# Tuning a nanobody against a DUF3850 domain-containing protein

The target, a DUF3850 domain-containing protein: MSNTVHKKILPEYFDLVKKGIKKFELRKDEDDIQVNDFLVLDEWNGKEYTGRYVAEQVVYVLRNASQYGLMEGYCIIGFY

The starting nanobody, numbered sequentially along the chain: EVQLVESGGGLVQTGGSLRLSCTASGSISSLDFMGWYRQVPGTQYELVAGILNNGKKNYEDSVKGRFTISRDNAKNTLYLQMNSLKPEDTGMYYCAGVNFRRNEYSWGQGTQVTVSS

Folding the sequences together gives this model.
């Protein structure tokens, strides 16, 4: 069974993901997220959760890419 | 709680086809994700195909072009059309569904698919 990882997302980025424009997330690699896991982005406006969320299935994770400018300990999570 | 029941597995020759069905006890519209997983005994479960409630589909590379997932909300049924079957497709196939807000996972009993050479 795929695992589910929740992350906060600000409204402007939430809208881009929901519209299918933003197809990635740059995050600290705290959750050992894997291809085929679910990334659930809970909209948070800086004070509280708004109640909206968007779920994506992970199709790619870039790790260990400091030679390309990705800060150590971070990953880029790709989804359709 | 949604209960899932698989059917349609069986024995088939290489190159053959099977259609798996997964029928839910309640409305599948409450499930944000539905998918088919498979396992050869002694191995990890492998996601074969998945579909999100927004219609986006994802397939394991080895089944792309051969398998088609679809979802019929009116019939509360998830399907997997499996064409051009290979011996490596042999395994127990499980239907799964996820409600993200409730963090609830539903998992069927499995249906055996055996592809003979």
């Amino acid at each position: 069974m795929s695992n589910t990882v929740h992350k906060k997302i600000l409204p402007e980025y939430f809208d881009l993901v929901k519209k299918g424009i933003k197809k990635f997330e740059l995050r600290k690699d705290e959750d050992d997220i894997q291809v085929n896991d679910f990334l659930v982005l809970d909209e948070w406006n800086g004070k509280e959760y708004t109640g909206r969320y968007v779920a994506e299935q992970v199709v790619y994770v870039l790790r260990n890419a400091s030679q390309y400018g990705l800060m150590e300990g971070y990953c880029i999570i790709g989804f359709y | 709680e949604v209960q899932l029941v698989e059917s349609g597995g069986g024995l088939v020759q290489t190159g053959g086809s099977l259609r798996l069905s997964c029928t839910a006890s309640g409305s599948i519209s409450s499930l944000d994700f539905m998918g088919w997983y498979r396992q050869v005994p002694g191995t990890q479960y492998e996601l074969v195909a998945g579909i999100l409630n927004n219609g986006k589909k994802n397939y394991e590379d080895s089944v792309k072009g051969r398998f088609t997932i679809s979802r019929d909300n009116a019939k509360n049924t998830l399907y997997l059309q499996m064409n051009s079957l290979k011996p490596e497709d042999t395994g127990m196939y499980y239907c799964a569904g996820v409600n993200f807000r409730r963090n609830e996972y539903s998992w069927g009993q499995g249906t055996q698919v055996t592809v003979s050479s």

All structures and binding effects here are computed, not measured.

## Step 1: F33Y + L52F + N58R

With F33Y in CDR1 and L52F + N58R in CDR2, the nanobody ranks higher than the start. Y33 still rests on target F38, and its new hydroxyl can hydrogen-bond to target Q57. Where L52 touched target E56, the broader F52 ring covers F38, A55 and Q57. R58 keeps the hydrogen bond to target N36 and packs against V59 in place of Q57. Binder K56 also loses an unfavorable approach to target K23.

Better coverage of the target's strands is a plausible explanation, though no swap can take individual credit. This becomes the working design.

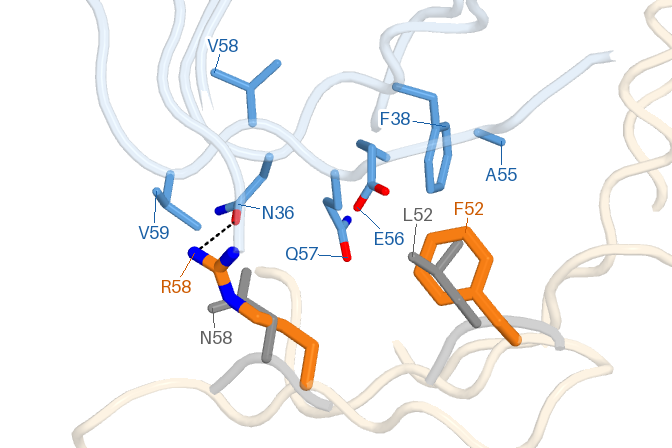
N58R and L52F near target N36, F38, Q57 and V59, with old side chains in gray, new ones in orange and target residues in blue. Here and below, any dashes link polar atoms that lie close in one sampled model; some don't hold up in repeat predictions, and the text doesn't count them.

## Step 2: L31F + K56R

Computed binding goes down sharply with L31F in CDR1 and K56R in CDR2, and no reliable complex is modelled. Binder L31 had no lasting contact with the target. Binder K56 formed a salt bridge with target E56, lay against Y80 and hydrogen-bonded to its backbone. Arginine keeps the charge, but its wider tip may fit differently, or the added ring at 31 may disturb CDR1. Neither swap is kept.

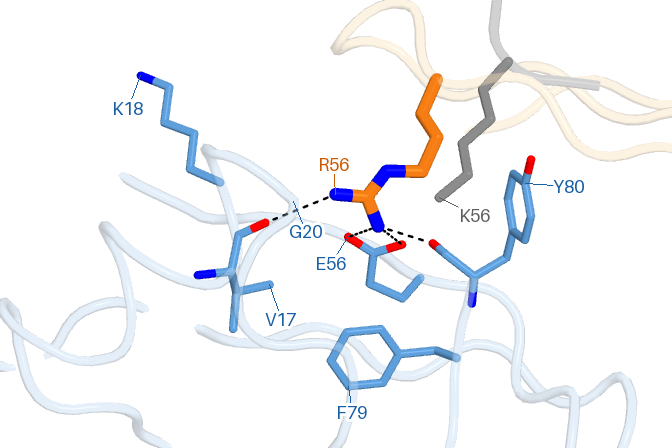
K56R beside target E56, F79 and Y80.

## Step 3: F52V + Y105H

F52V in CDR2, paired with Y105H in CDR3, is predicted to destabilize the complex severely, leaving its arrangement uncertain. Valine is probably too short to cover target F38, A55 and Q57 as F52 did. Histidine may not reproduce the hydrogen bonds from Y105 to target T4 and the backbone of S2 and T4. The working design stands.

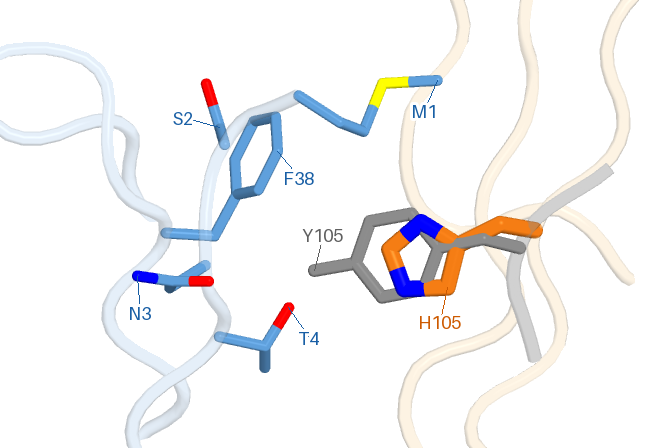
Y105H near target S2, N3 and T4.

## Step 4: F52A + Y105N

At the same positions, F52A + Y105N ranks far lower than the working design, with no dependable placement on the target. Alanine leaves only a methyl group where a ring covered target F38, and asparagine is polar but has much less reach toward target S2 and T4 than tyrosine. Either shortening could be responsible, and both are dropped.

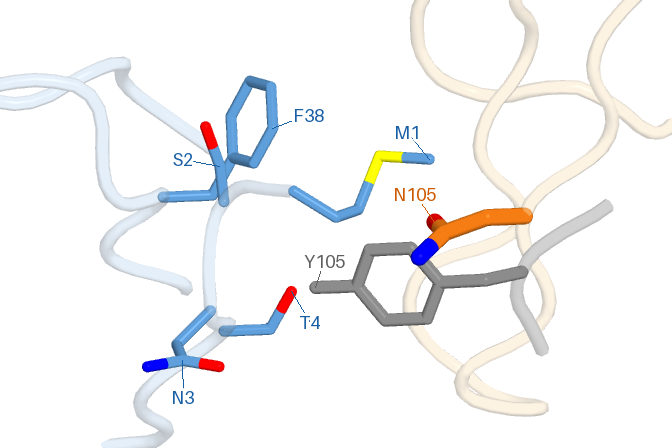
Y105N with target S2, T4 and F38.

## Step 5: R58L + Y105D

Combining R58L in CDR2 with Y105D in CDR3 sends computed binding steeply down, and the docking becomes uncertain. Leucine could pack on target V59, but it cannot replace the arginine's hydrogen bond to N36. Aspartate is short and normally only accepts hydrogen bonds, so it may be a poor partner for backbone carbonyls near the target's N-terminus. The pair is discarded.

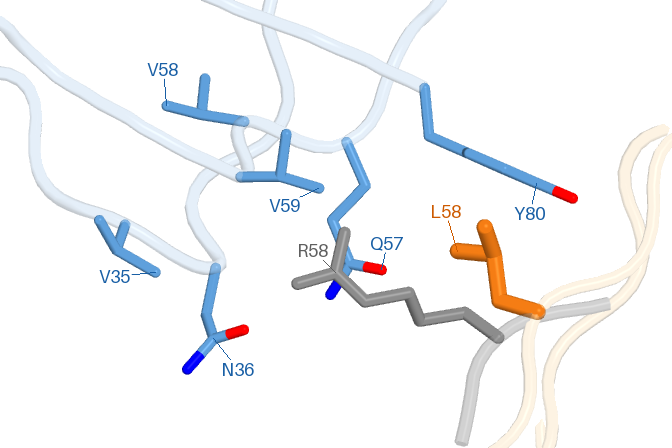
R58L near target N36, Q57 and V59.

## Step 6: D32E + Y105K

D32E in CDR1 plus Y105K in CDR3 is predicted to stabilize the complex greatly. E32 hydrogen-bonds to target Y53 just as D32 did, with an extra methylene of reach. K105 keeps the bond to the target's S2 backbone but gives up those to T4. Binder F100 also picks up packing on Y53.

These contacts do not readily explain so large a gain. Longer, flexible side chains may meet their partners with less strain, but that is an inference. Both swaps enter the working design.

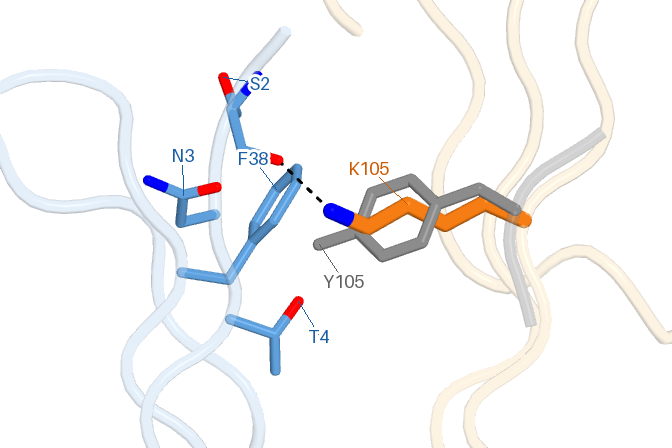
Y105K beside target S2, N3 and T4.

## Step 7: Y33I + F100V

The variant with Y33I in CDR1 and F100V in CDR3 ranks far lower and has no trustworthy bound structure. F100 spread across target T4, F38, V40, Y53 and A55, a largely nonpolar patch on the strands, while Y33 met F38 and Q57. The branched replacements remain hydrophobic but probably cover too little surface, and isoleucine cannot hydrogen-bond to Q57. Both aromatics stay.

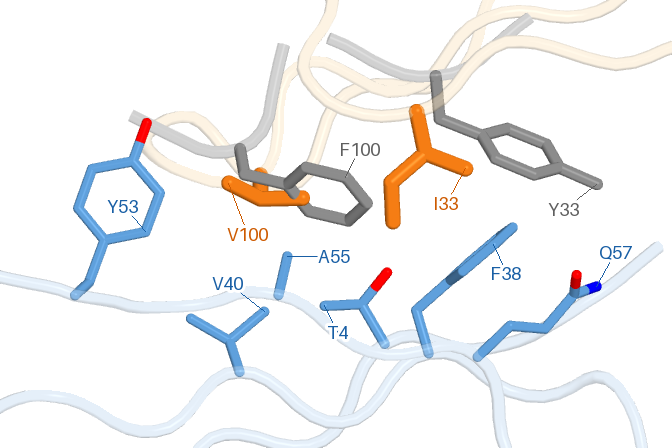
F100V and Y33I over target F38, V40, A55 and Q57.

## Step 8: F52H + R58F

Two CDR2 swaps, F52H + R58F, bring computed binding down heavily, and no convincing binding mode emerges. Histidine is smaller and more polar than phenylalanine, so it may sit less well on target F38 and A55. Phenylalanine at 58 offers packing surface for target Q57 and V59 but nothing to bond with N36. The working design is unchanged.

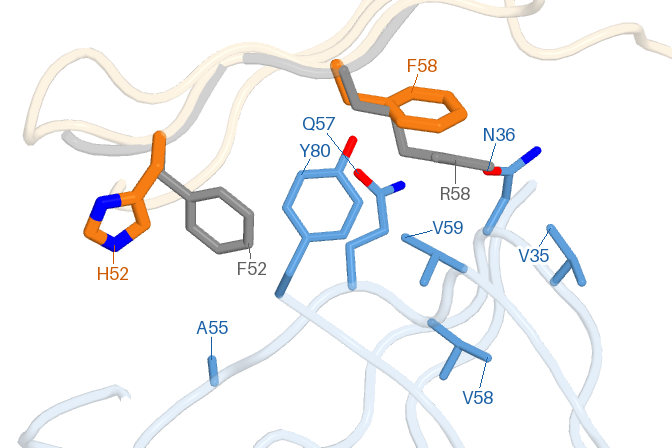
F52H and R58F, laid onto the working design's pose, near target N36, A55, Q57 and V59.

## Step 9: K57I + V98Y

Computed binding goes up with K57I in CDR2 and V98Y in CDR3. Binder position 57 has no steady target contact as either residue. V98 packed on target F38, and Y98 keeps that contact while also lying against S2 and hydrogen-bonding to its backbone. Binder F52 loses some packing on target E56.

Tyrosine suits this spot, with a ring for the aromatic neighbor and a hydroxyl for the backbone. It offers the more visible explanation, although I57 could contribute indirectly. Both swaps are carried forward.

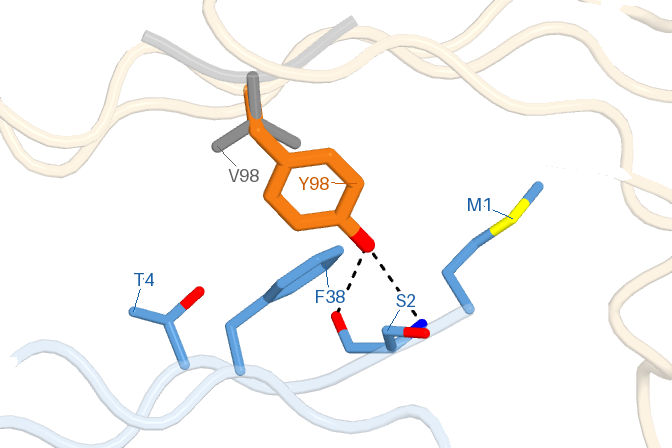
V98Y with target S2, T4 and F38.

## Step 10: R58Q + Y98N + R101E

Making R58Q in CDR2 with Y98N + R101E in CDR3 is predicted to destabilize the complex substantially, and the nanobody shifts on the target. Q58 only grazes target N36, Q57 and V59, without the arginine's hydrogen bond. N98 just brushes target T4 and F38 and loses the hold on S2. E101 still packs on target Y53, as R101 did, but binder N103 loses its hydrogen bond to target H6.

The shorter amides probably lack reach, though the charge reversal could also matter. None of the swaps is kept.

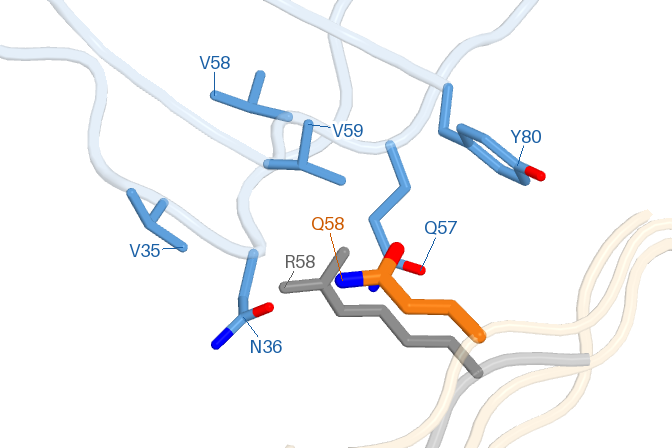
R58Q near target N36, Q57 and V59.

## Step 11: F100Y + N103F

Within CDR3, F100Y + N103F ranks far lower, and the complex cannot be modelled with confidence. Tyrosine adds a hydroxyl to the ring on target T4, F38, V40 and A55, where it may lack room or a polar partner. Phenylalanine at 103 cannot supply the hydrogen bond to target H6. The working design keeps F100 and N103.

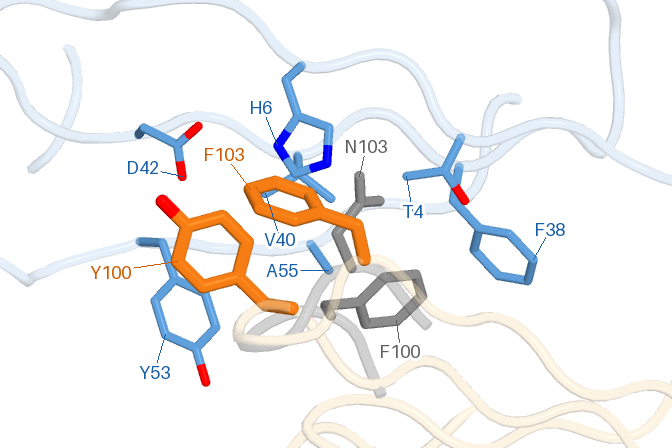
F100Y and N103F near target T4, H6, F38 and V40.

## Step 12: E32D + F100Y

When F100Y is paired with E32D in CDR1, computed binding again goes far down and the placement is unresolved. Aspartate at 32 bonded to target Y53 in earlier designs, so the hydroxyl at 100, common to both steps, is suspect. However, E32D also reverses part of the large gain in step 6, so the cause stays open. Neither swap is adopted.

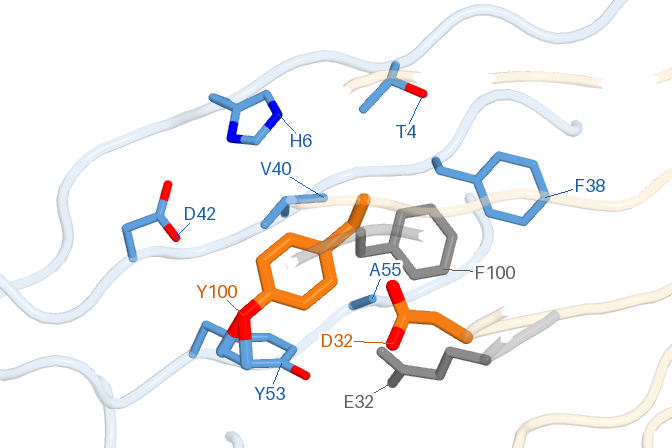
F100Y and E32D with target F38, V40, Y53 and A55.

## Step 13: Y33L + R101K

Y33L in CDR1 and R101K in CDR3 are together predicted to destabilize the complex badly, with no clear docking. Leucine gives up both the ring against target F38 and the hydrogen bond to Q57. Lysine preserves the charge at 101 but lacks arginine's flat guanidinium group, which may pack better on target Y53. Both are set aside.

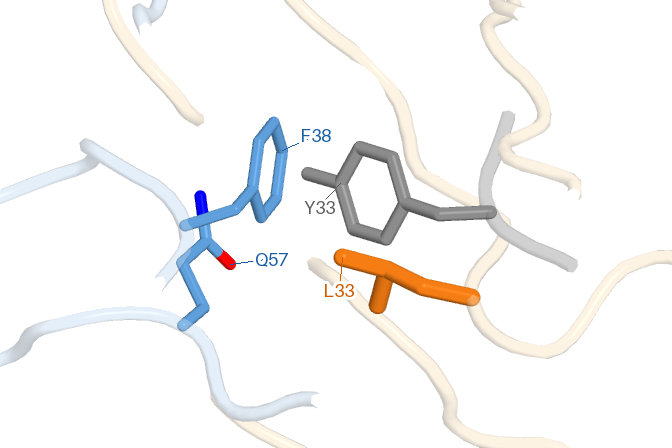
Y33L beside target F38 and Q57.

## Step 14: K56R + Y98I

With K56R in CDR2 and Y98I in CDR3, the design ranks lower. R56 keeps the hydrogen bond to the target's Y80 backbone and adds one to the A55 backbone, plus a salt bridge with E56 that K56 no longer makes in the working design. It does lose the packing on Y80. I98 still touches target F38 but lets go of S2.

Arginine can evidently be accommodated here, so it may not explain step 2 by itself. The lost S2 and Y80 contacts plausibly outweigh its new bonds. K56 and Y98 remain.

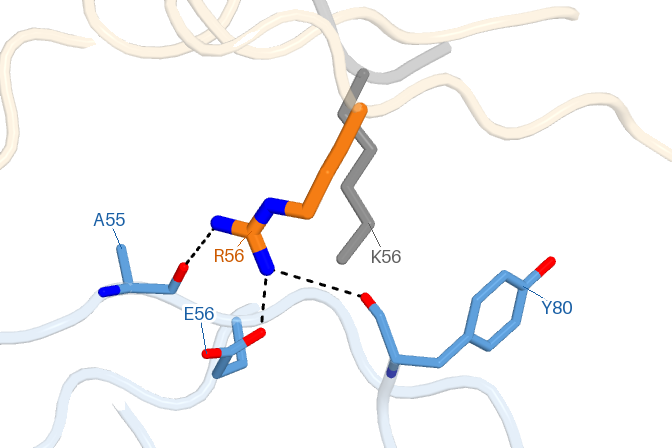
K56R with target A55, E56 and Y80.

## Step 15: E32P + Y33V + R58S

Computed binding drops a long way for E32P + Y33V in CDR1 with R58S in CDR2, and no credible complex forms in the prediction. Proline cannot hydrogen-bond to target Y53 and may reshape the loop. Valine cannot bond to target Q57, and serine is probably too short to span N36 and V59. All three swaps are dropped.

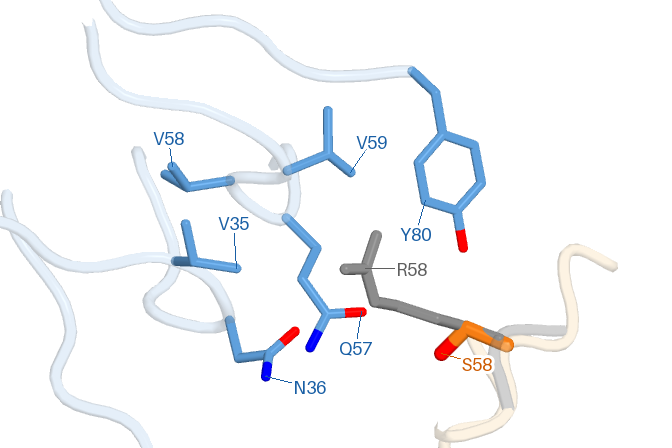
R58S, laid onto the working design's pose, near target N36, Q57 and V59.

## Step 16: I57V + K105F

The combination of I57V in CDR2 and K105F in CDR3 ranks far lower, leaving the binding mode in doubt. I57V trims only a methyl group from a residue with no regular target contact. K105F is therefore the likelier cause, since phenylalanine cannot make the side-chain hydrogen bond to the target's S2 backbone that both tyrosine and lysine made. The working design stays as it is.

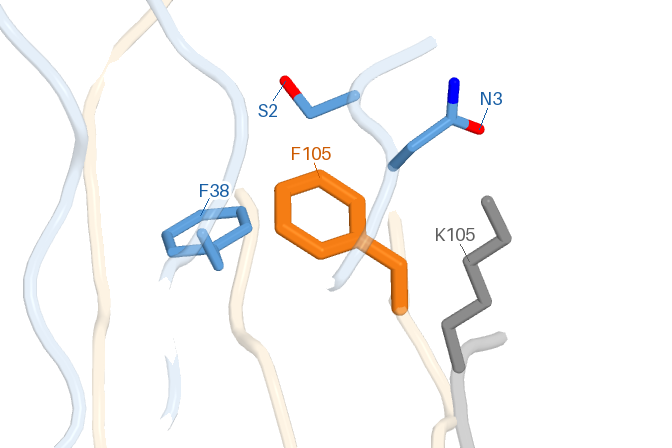
K105F beside target S2, N3 and F38.

## Step 17: Y33K + F100S + N103G

Y33K in CDR1 with F100S + N103G in CDR3 is predicted to destabilize the complex strongly, and its structure is again uncertain. A charged side chain and a small polar one replace rings that lay on target F38, probably leaving that nonpolar area poorly covered. Glycine also removes the side chain that bonded to target H6. These swaps are not kept.

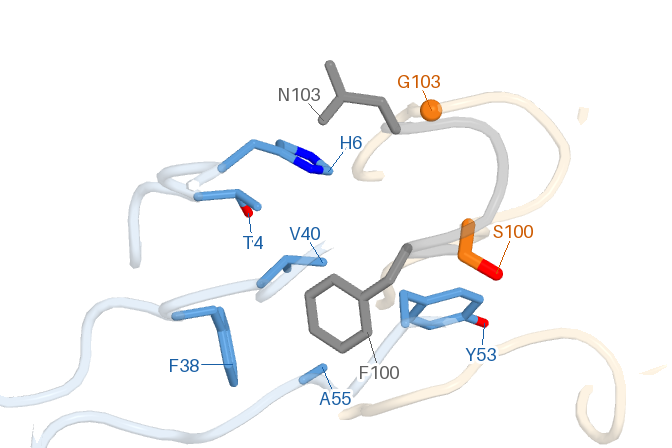
F100S and N103G, laid onto the working design's pose, near target H6, F38, V40 and A55.

## What the predictions favor

The best design is the one from step 9, carrying D32E + F33Y + L52F + K57I + N58R + V98Y + Y105K. It ranks far higher than the start, and its interface is predicted with confidence.

Its sequence: EVQLVESGGGLVQTGGSLRLSCTASGSISSLEYMGWYRQVPGTQYELVAGIFNNGKIRYEDSVKGRFTISRDNAKNTLYLQMNSLKPEDTGMYYCAGYNFRRNEKSWGQGTQVTVSS

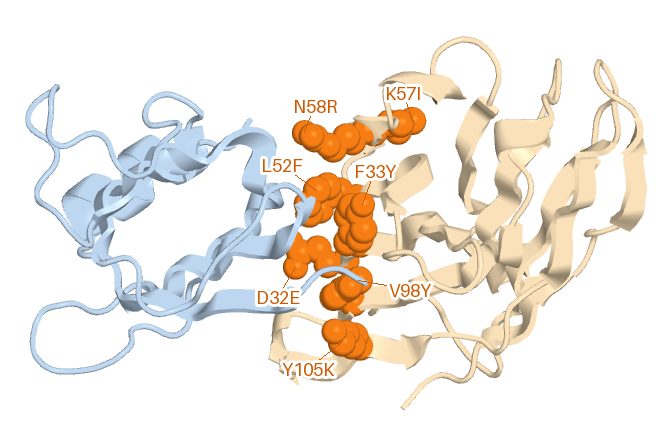
The whole final complex, with the target in pale blue, the binder in pale orange and side chains that differ from the start as orange spheres.

The predictions favor aromatic coverage of target F38 and its neighbors by binder Y33, F52, Y98 and F100. Tyrosine suits 33 and 98, where a hydroxyl can reach target Q57 or the S2 backbone. Phenylalanine is preferred at 52 and at 100, which also covers target T4, V40 and A55.

Around that center, they favor polar side chains with enough reach. Binder E32 bonds to target Y53, K56 to the Y80 backbone, R58 to N36, N103 to H6 and K105 to the S2 backbone, while R101 packs on Y53. The framework contributes too, though it was never varied: Y37, Y45, Y94 and W107 surround target M1, and L47 rests on N36.

Because every swap came with others, these preferences are inferences. On that basis, avoid shrinking the aromatics, adding polarity at 52 or 100, and putting short or purely hydrophobic side chains at 58 or 105.